# Substitutions in a nanobody against a thiamine-binding protein domain

The target is a thiamine-binding protein domain-containing protein, modeled with this sequence: MATVTAGFQVLPNGKDVDTDGVIPKIVEVVQNSGLTYHVGPMETVIEGSIDDVFNVIKSAQQVGIDEGASDVLTNIKLHYHKDGVSIKDKLTHVNEGMQGK

The starting binder is a nanobody (VHH) with this sequence: QVQLVETGGGSVQAGDSLTLSCAASERFYFFAAIGWYRQVPGKEREPVAALRVHTGSTNYADSVEGRFTISRDNAKNTMYLRMSSLKPEDTAVYYCAALRLLSRDESEIYWGQGTQVTVSS

The predicted pose of the binder on its target:
């Protein structure tokens, strides 16, 4: 099964939801997933099988609901290649360019 | 504080089936793994079955493989151990457990209070 990379952002909506309190809980879910991950300022990136990636994103959405959101908008960017895709490969090109300077 | 509560223990005869339940006070998605251990008096607590929360993969001790099945119901925050073809050697106190990764270098295992299973020959 090919490794995919997904960037995602969970946007909980609702008048009683503490959106700042949701973010650390989503990070905890990702941390406990065992998947390789990177937490960025705009989104969280995870790496794994497509099934594992979507299972984690589903849990992250549920955090929003469990914390009081009436609905959740989840932005997902998924990068699939038949031979796999990794976070390390994406960052290697950036780091090599910086070191070349 | 995470609380785990086992139910379903009891006395049965060899060859019978029994299902244990464990209710958690936190959603399972906060744990890396959940599972069952057992302890015979005078011996160390030993693993029986484990489930990795986010992949669904399972592990069983050799002595129970093919006879025991771990499962869960995420909506009810409850996991189960279905035990079939029980043997007197399965007599023990059974504990549910949950592994939580707290930080880069820190993890914690939460334990239930235990439930007695007694299998008579």
């Amino acid at each position: 099964m090919a490794t995919v990379t997904a960037g995602f952002q969970v946007l909980p909506n609702g008048k009683d939801v503490d959106t700042d309190g949701v973010i650390p809980k989503i990070v905890e879910v990702v941390q406990n997933s065992g998947l390789t991950y990177h937490v960025g300022p705009m989104e969280t990136v995870i790496e794994g099988s497509i099934d594992d990636v979507f299972n984690v994103i589903k849990s992250a959405q549920q955090v929003g609901i469990d914390e009081g959101a009436s609905d959740v908008l989840t932005n997902i960017k998924l990068h699939y290649h038949k031979d796999g895709v990794s976070i390390k490969d994406k960052l290697t090109h950036v780091n090599e360019g910086m070191q070349g300077k | 504080q995470v609380q785990l509560v086992e139910t379903g223990g009891g006395s049965v005869q060899a060859g019978d089936s029994l299902t244990l339940s464990c209710a958690a006070s936190e959603r399972f998605y906060f744990f890396a793994a959940i599972g069952w251990y057992r302890q015979v008096p005078g011996k160390e607590r030993e693993p029986v079955a484990a489930l990795r929360v986010h992949t669904g993969s399972t592990n069983y001790a050799d002595s129970v493989e093919g006879r025991f099945t771990i499962s869960r119901d995420n909506a009810k925050n409850t996991m189960y151990l279905r035990m079939s073809s029980l043997k007197p050697e399965d007599t023990a106190v059974y504990y549910c457990a949950a592994l939580r990764l707290l930080s880069r270098d820190e993890s914690e295992i939460y334990w239930g209070q235990g439930t007695q299973v007694t299998v008579s020959s």

The site is largely helical, with target Val29 and Val63 forming a nonpolar patch near acidic Glu28 and Asp66. From the binder's CDR1 loop, Tyr29 and Phe30 cover this patch while Arg27 pairs with target Asp66. CDR2 meets target Ser33 and Asp52, and CDR3 meets target Glu28, Gln31 and Asn32.

All structures and binding effects are computed, and none has been tested experimentally. Numbering is sequential along each chain and follows no antibody scheme. Every substitution is in the binder, and each mutant is compared with its parent, the best design up to that point.

## The acidic residues and the nonpolar patch

The first mutant combines His54Leu and Arg100Gln. In the parent, His54 rests against target Ser33 and Arg100 forms a salt bridge with target Glu28. The predicted effect on binding is strongly unfavorable, and the starting design is kept. The mutant cannot be placed reliably on the target. Loss of the charge pair is a plausible cause, although the leucine may contribute.

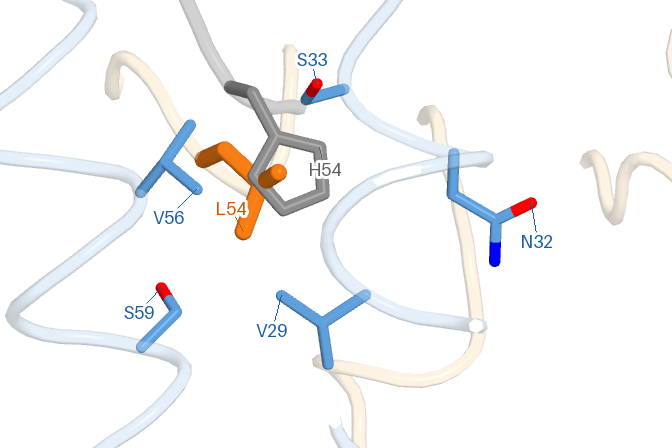
His54Leu near target Val29, Ser33 and Val56, with the old side chain in gray, the new one in orange and target residues in blue. In every panel, a dashed line is a polar contact in that particular model; some don't hold up in repeat predictions, and the text doesn't count them.

Arg100Glu and Leu102Ser replace the partner of target Glu28 and a leucine that grazes target Gln31. This mutant shows a large loss in predicted affinity and is discarded. Its binding mode is uncertain, but a glutamate facing target Glu28 would be expected to turn attraction into repulsion.

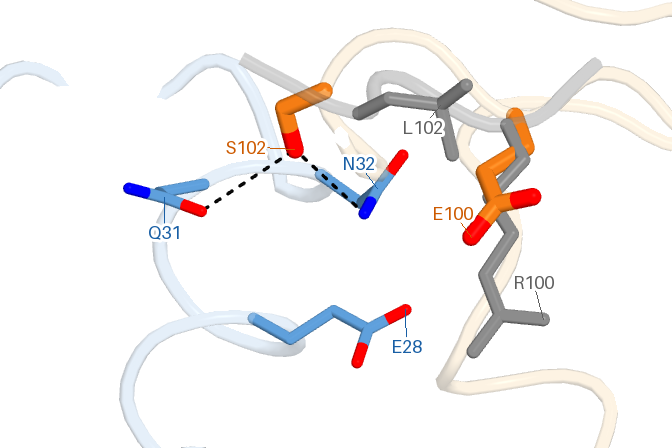
Arg100Glu and Leu102Ser with target Glu28, Gln31 and Asn32.

Tyr29Asn is paired with Leu102Ala, again beside target Gln31. Binder Tyr29 lies against target Val29, Ser59, Gln62 and Val63 and hydrogen-bonds to Asp66. When the pair is introduced, modeled binding is greatly weakened, and the parent stands. No dependable complex emerges. Asparagine is probably too small and polar to cover the surface under the ring.

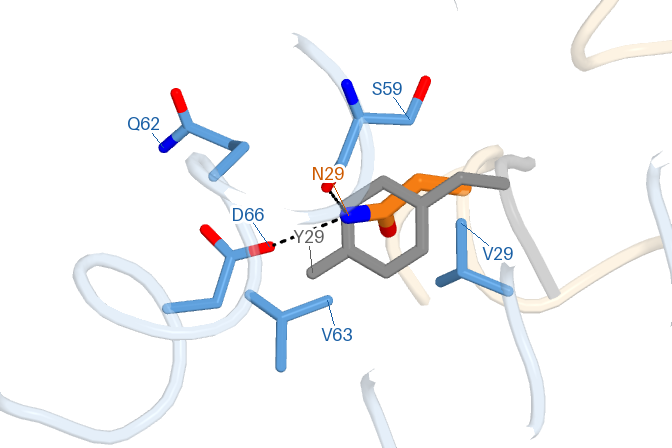
Tyr29Asn among target Val29, Ser59, Gln62, Val63 and Asp66.

Ala32Pro alters a residue whose backbone hydrogen-bonds to target Asn32, while Arg100Lys changes the cation at target Glu28. The mutant is predicted to bind far worse than the parent and is dropped. Its placement is unresolved. Lysine preserves the charge, whereas proline lacks an amide hydrogen and constrains the loop, making it the likelier cause.

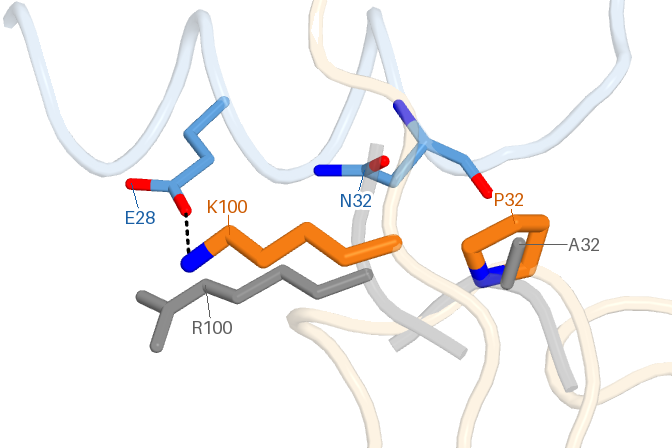
Arg100Lys and Ala32Pro beside target Glu28 and Asn32.

## The CDR2 edge and the CDR1 side chains

Thr55Tyr replaces a residue lying against target Asp52, and Ser103Thr one that only brushes target Gln31. The computed effect on binding is unfavorable, so neither is retained. Tyr55 hydrogen-bonds to the backbone of target Ser33 and Gly34 and contacts Leu35 and Asp52, while binder Thr103 remains peripheral. These added contacts do not explain the loss.

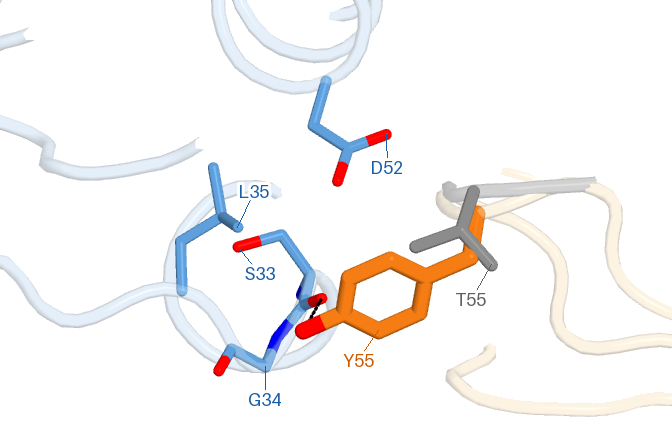
Thr55Tyr with target Ser33, Gly34, Leu35 and Asp52.

Phe30Asn removes a ring that covers target Lys25, Glu28 and Val29, and His54Leu again changes the neighbor of target Ser33. Predicted affinity falls, leaving the parent in place. The new contacts cannot be assigned with confidence. Lost nonpolar packing at binder position 30 is a reasonable explanation, but its effect cannot be separated from that of the leucine.

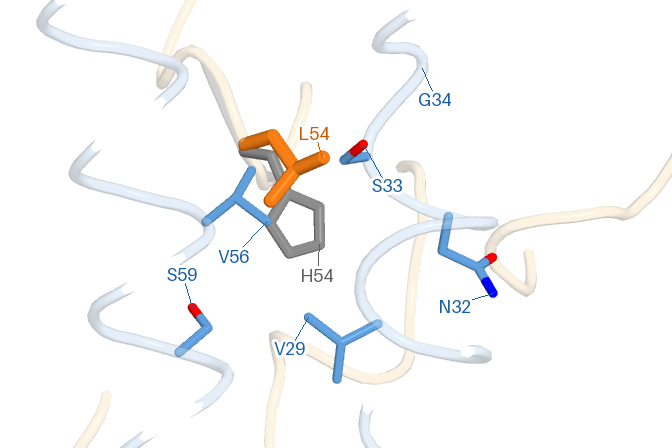
His54Leu, overlaid on the earlier design's pose, near target Val29, Ser33 and Val56.

Arg27Asp reverses the charge that pairs with target Asp66, and Leu99Phe enlarges a residue in marginal contact with target Asn32. With these substitutions, modeled binding is much weaker, and the mutant is set aside. No reliable orientation is found. Repulsion between the new aspartate and target Asp66 is a likely contributor.

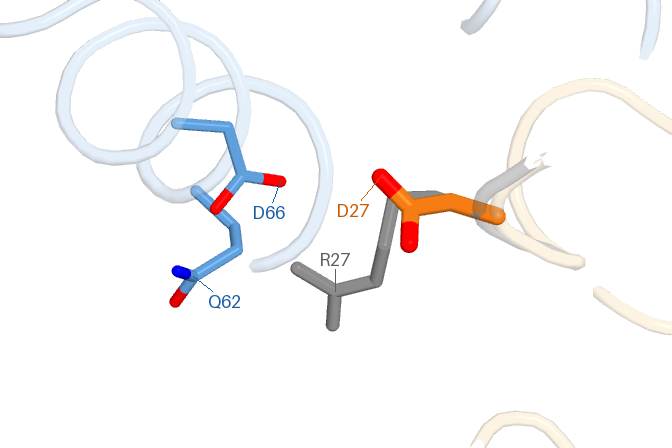
Arg27Asp beside target Gln62 and Asp66.

Tyr29Ser removes the ring over target Val29 and Val63, while Leu102Trp adds bulk near target Gln31. This binder is expected to hold the target far less well than the parent, which is retained. It has no well-defined binding mode. As with asparagine, a small polar residue probably cannot replace the tyrosine's packing or reach target Asp66.

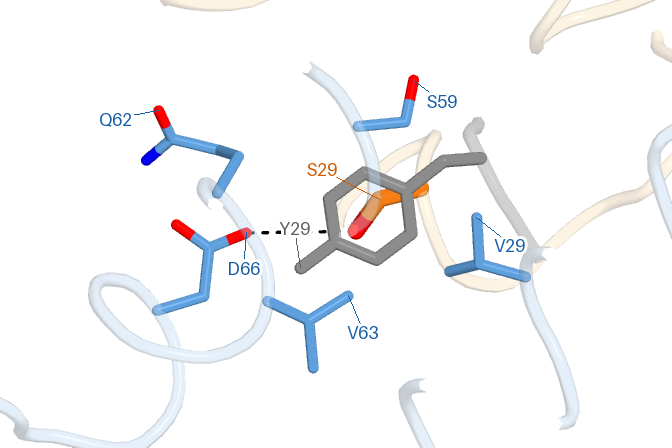
Tyr29Ser among target Val29, Ser59, Gln62, Val63 and Asp66.

## The contacts around target Glu28 and Asp66

Arg100Lys is next combined with Leu101Lys. Binder Arg100 pairs with target Glu28, while Leu101 leans on target Asn32 and hydrogen-bonds through its backbone to target Gln31 and Asn32. The predicted effect is favorable, and this mutant becomes the parent. Lys100 keeps the salt bridge, and Lys101 keeps the backbone bonds but loses the packing. Extra positive charge near target Glu28 may help, although no new contact accounts for the gain. The tolerance of Lys100 here also points toward proline as the problem in the earlier pairing.

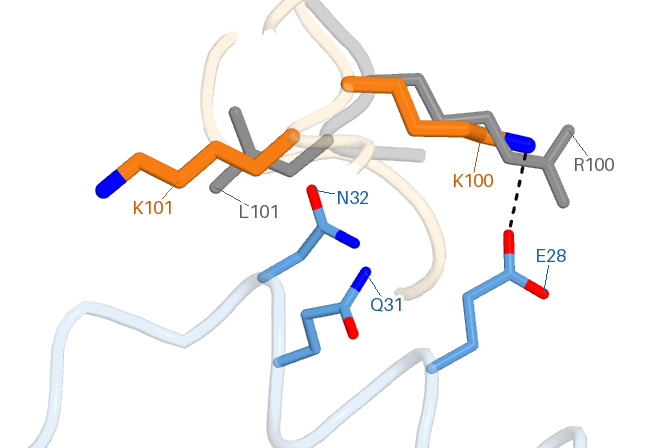
Leu101Lys and Arg100Lys with target Glu28, Gln31 and Asn32.

Arg27Tyr replaces the cation at target Asp66, and Leu99Ile reshapes a residue that skims target Asn32. The mutant shows a loss in computed affinity and is not carried forward. Tyr27 touches target Asp66 without a salt bridge, and Ile99 stays marginal. Binder Ala32 also loses its hydrogen bond to target Asn32, and binder Thr55 its packing on target Asp52, suggesting that the charge pair may help seat the wider interface.

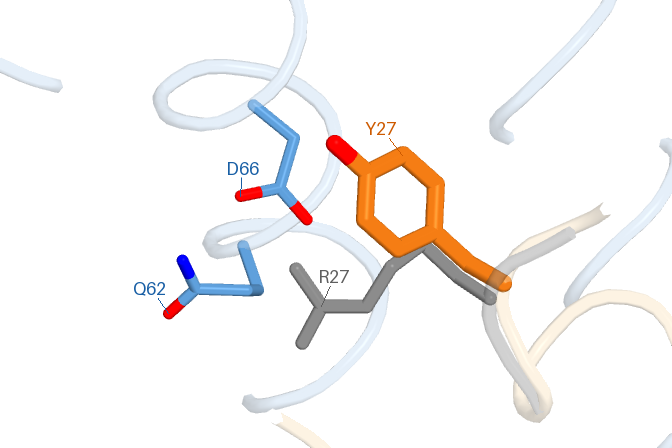
Arg27Tyr beside target Gln62 and Asp66.

## The loops around target Asn32 and Ser33

Phe31Val shrinks a residue that scarcely meets target Asn32. It comes with His54Asn, at a histidine that now contacts target Ser33 and Val56. When both enter the parent, predicted binding improves, and both are carried forward. Asn54 still touches target Ser33, hydrogen-bonds to the backbone of target Asp52 and Val56, and uses its own backbone to bond to target Asn55. Binder Val31 remains peripheral, Lys100 gains packing on target Glu28, and Thr55 loses packing on target Asp52. The new hydrogen bonds plausibly drive the gain, although neither substitution is tested alone.

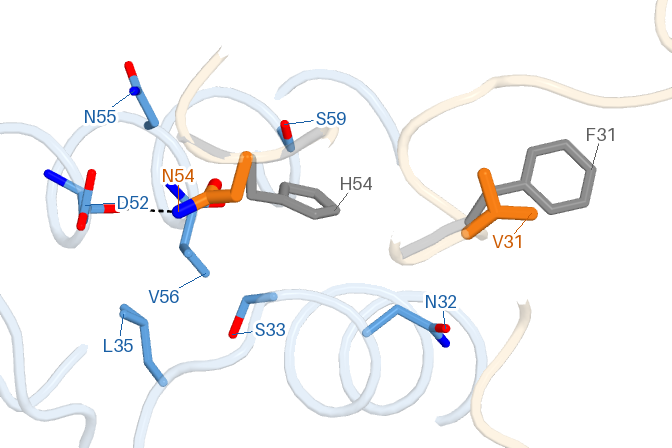
His54Asn and Phe31Val with target Asn32, Ser33, Asp52, Asn55 and Val56.

Phe30Tyr adds a hydroxyl to the ring over target Lys25, Glu28 and Val29. Lys101Leu restores the original residue where the binder backbone bonds to target Gln31 and Asn32. The mutant is predicted to bind worse than the parent and is dropped. Tyr30 keeps the same contacts and Leu101 regains packing on target Asn32, so the contacts offer no explanation. The cost may come from burying a hydroxyl or removing a positive charge.

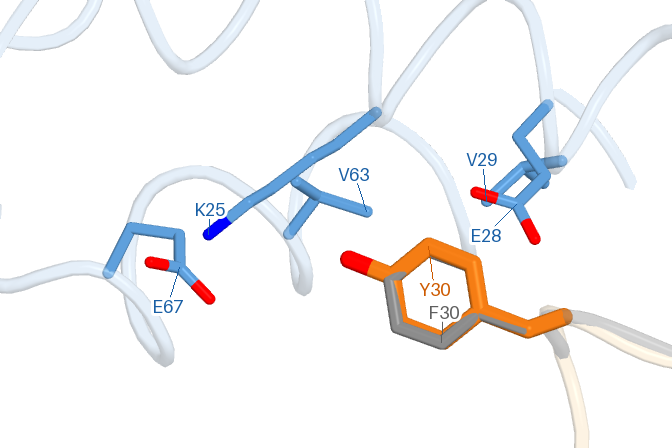
Phe30Tyr near target Lys25, Glu28, Val29 and Val63.

Tyr29Leu changes the ring that spans the nonpolar patch and reaches target Asp66, and Asn54Tyr replaces the amide bonded to target Asp52 and Val56. The modeled effect is strongly unfavorable, and the parent is unchanged. Leu29 only grazes target Val29 and Val63. Tyr54 contacts target Val29, Asn32, Ser33 and Val56 and keeps the backbone bond to Asn55, but the amide's bonds are gone. Added packing by binder Phe30 and Lys101 apparently cannot offset these losses.

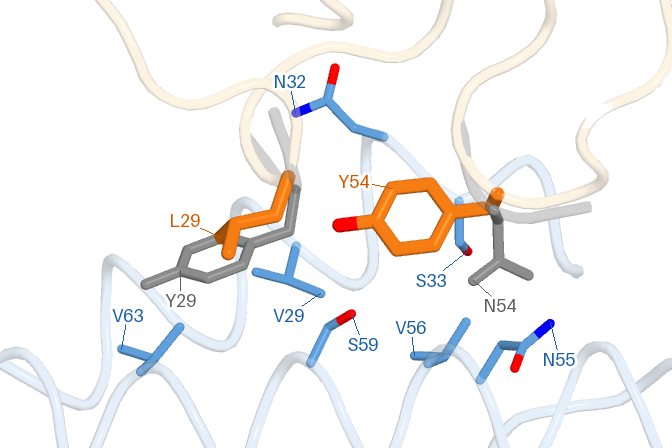
Asn54Tyr and Tyr29Leu with target Val29, Ser33, Asn55, Val56 and Val63.

Ala32Arg lengthens a residue that touches target Asn32 and bonds to it through the backbone. Thr55Ser trims one now in faint contact with target Asp52. The mutant shows a gain in predicted affinity and becomes the parent. Arg32 preserves the alanine's contacts and adds hydrogen bonds to the backbone of target Gln31 and Asn32, while Ser55 only brushes target Asp52 and Asn55. Arginine probably suits the carbonyls exposed near the end of this helix, although the serine may share the credit.

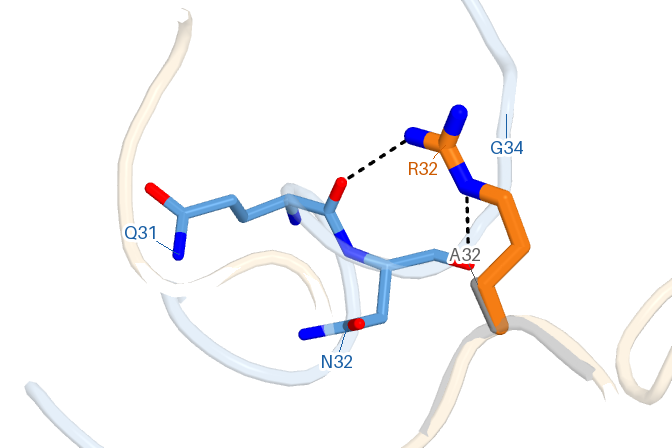
Ala32Arg beside target Gln31, Asn32 and Gly34.

## The helical face and the CDR3 rim

Phe30Tyr, over target Lys25, Glu28 and Val29, is now paired with Asn54Phe, at the amide bonded to target Asp52 and Val56. With both introduced, computed binding is greatly weakened, and neither is kept. Tyr30 again preserves its contacts. Phe54 lies against target Val29, Ser33, Asn55, Val56 and Ser59 but makes no hydrogen bonds, suggesting that broader packing is a poor substitute for polar bonds here.

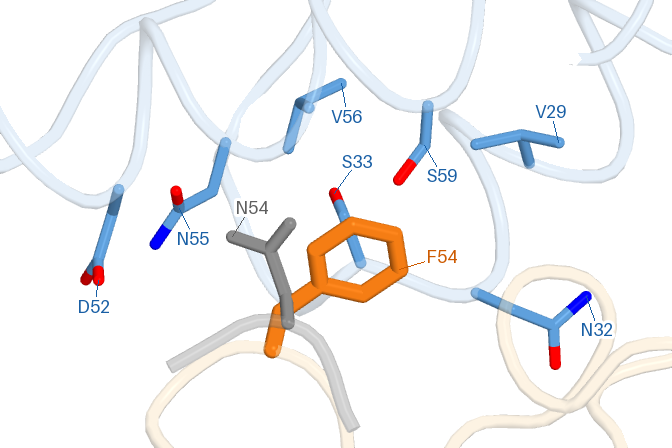
Asn54Phe among target Val29, Ser33, Asp52, Asn55, Val56 and Ser59.

Tyr29Phe removes the hydroxyl that bonds to target Asp66, and Leu99Tyr enlarges a residue at the fringe of target Asn32. The mutant is expected to bind far worse than the parent and is discarded. Its position on the target is uncertain. The hydroxyl may matter in its own right, but an aromatic residue at binder position 99 also accompanies an earlier large loss.

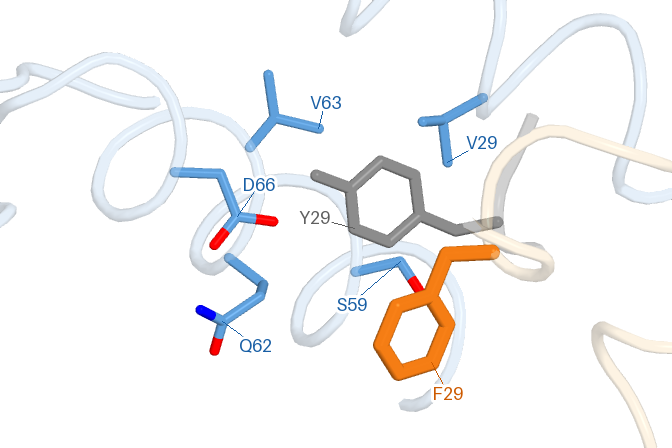
Tyr29Phe, overlaid on the earlier design's pose, with target Val29, Val63 and Asp66.

Val31Lys adds a cation where the binder lightly touches target Asn32, and Asn54Arg adds another in place of the amide bonded to target Asp52 and Val56. The predicted effect is strongly unfavorable, so the parent stays. No trustworthy complex is obtained. Arginine may be too long to reproduce the asparagine's bonds, and the lysine may disturb CDR1.

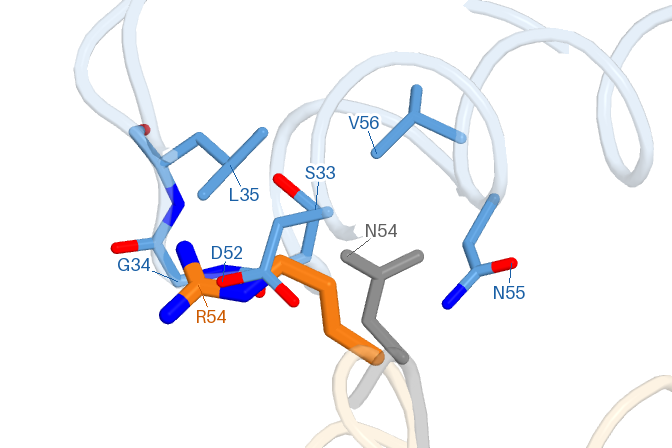
Asn54Arg, overlaid on the earlier design's pose, near target Ser33, Asp52, Asn55 and Val56.

Phe30Trp enlarges the ring on target Lys25, Glu28 and Val29, alongside Val31Lys near target Asn32. The mutant shows a large loss in modeled affinity and is dropped. Its contacts are unresolved. The indole may fit poorly, although Lys31, shared with the preceding mutant, could account for both results.

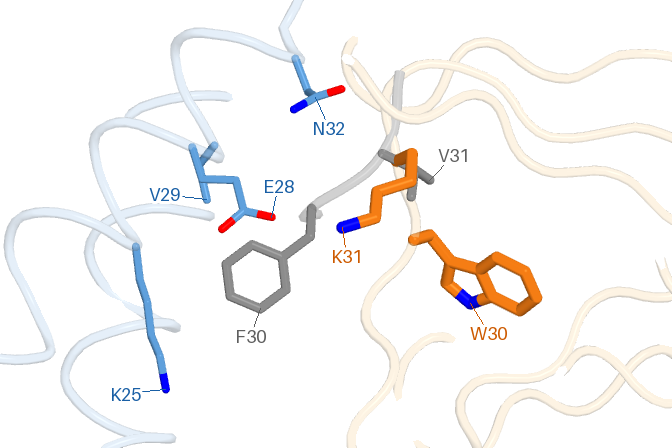
Phe30Trp and Val31Lys, overlaid on the earlier design's pose, with target Lys25, Glu28, Val29 and Asn32.

Ser103Gln changes a residue that just reaches target Gln31, and Arg104Leu one with no persistent target contact. When they are introduced, predicted binding is greatly weakened, and the parent is retained. No reliable binding mode remains, which the sparse original contacts do not explain. A change in CDR3 shape or overall charge is possible.

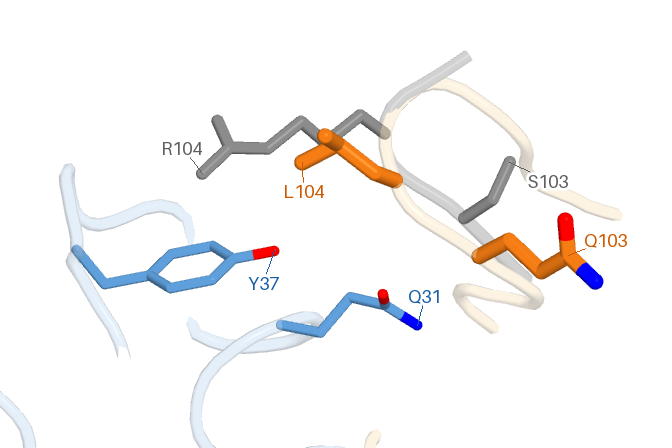
Ser103Gln and Arg104Leu, overlaid on the earlier design's pose, near target Gln31 and Tyr37.

## The whole interface

The best design carries Phe31Val, Ala32Arg, His54Asn, Thr55Ser, Arg100Lys and Leu101Lys. It has a confidently modeled interface and is predicted to bind far better than the starting nanobody.

Its sequence is: QVQLVETGGGSVQAGDSLTLSCAASERFYFVRAIGWYRQVPGKEREPVAALRVNSGSTNYADSVEGRFTISRDNAKNTMYLRMSSLKPEDTAVYYCAALKKLSRDESEIYWGQGTQVTVSS

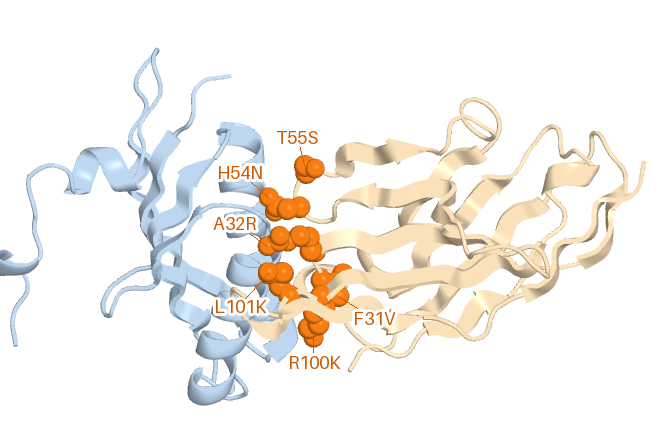
The final complex, with the target in pale blue, the binder in pale orange and side chains that differ from the start as orange spheres.

The predictions favor a binder with an aromatic center and positive charges on either side. Tyr29 covers target Val29 and Val63 while bonding to Asp66, and Phe30 covers the adjacent helix surface. Binder Arg27 and Lys100 pair with target Asp66 and Glu28, respectively. Binder Glu26 sits near the like-charged target Glu28, a possible liability that no mutant examines.

Around this center, the predictions favor hydrogen bonds involving the backbone. A compact asparagine at binder position 54 reaches the main chain of target Asp52 and Val56, and a long arginine at position 32 reaches that of target Gln31 and Asn32. The backbones of binder Lys101 and Leu102 engage the same helix end, while Val31 and Ser55 are accommodated at the margins.

Because the substitutions come in pairs, each individual preference remains an inference. The predictions argue against replacing binder Tyr29 or Phe30, removing the positive charge at 27 or 100, and placing proline at 32, lysine at 31, aromatic residues at 99, or large or nonpolar residues at 54. They also show that added contact area need not help, and that CDR3 residues making little contact are not necessarily free to change.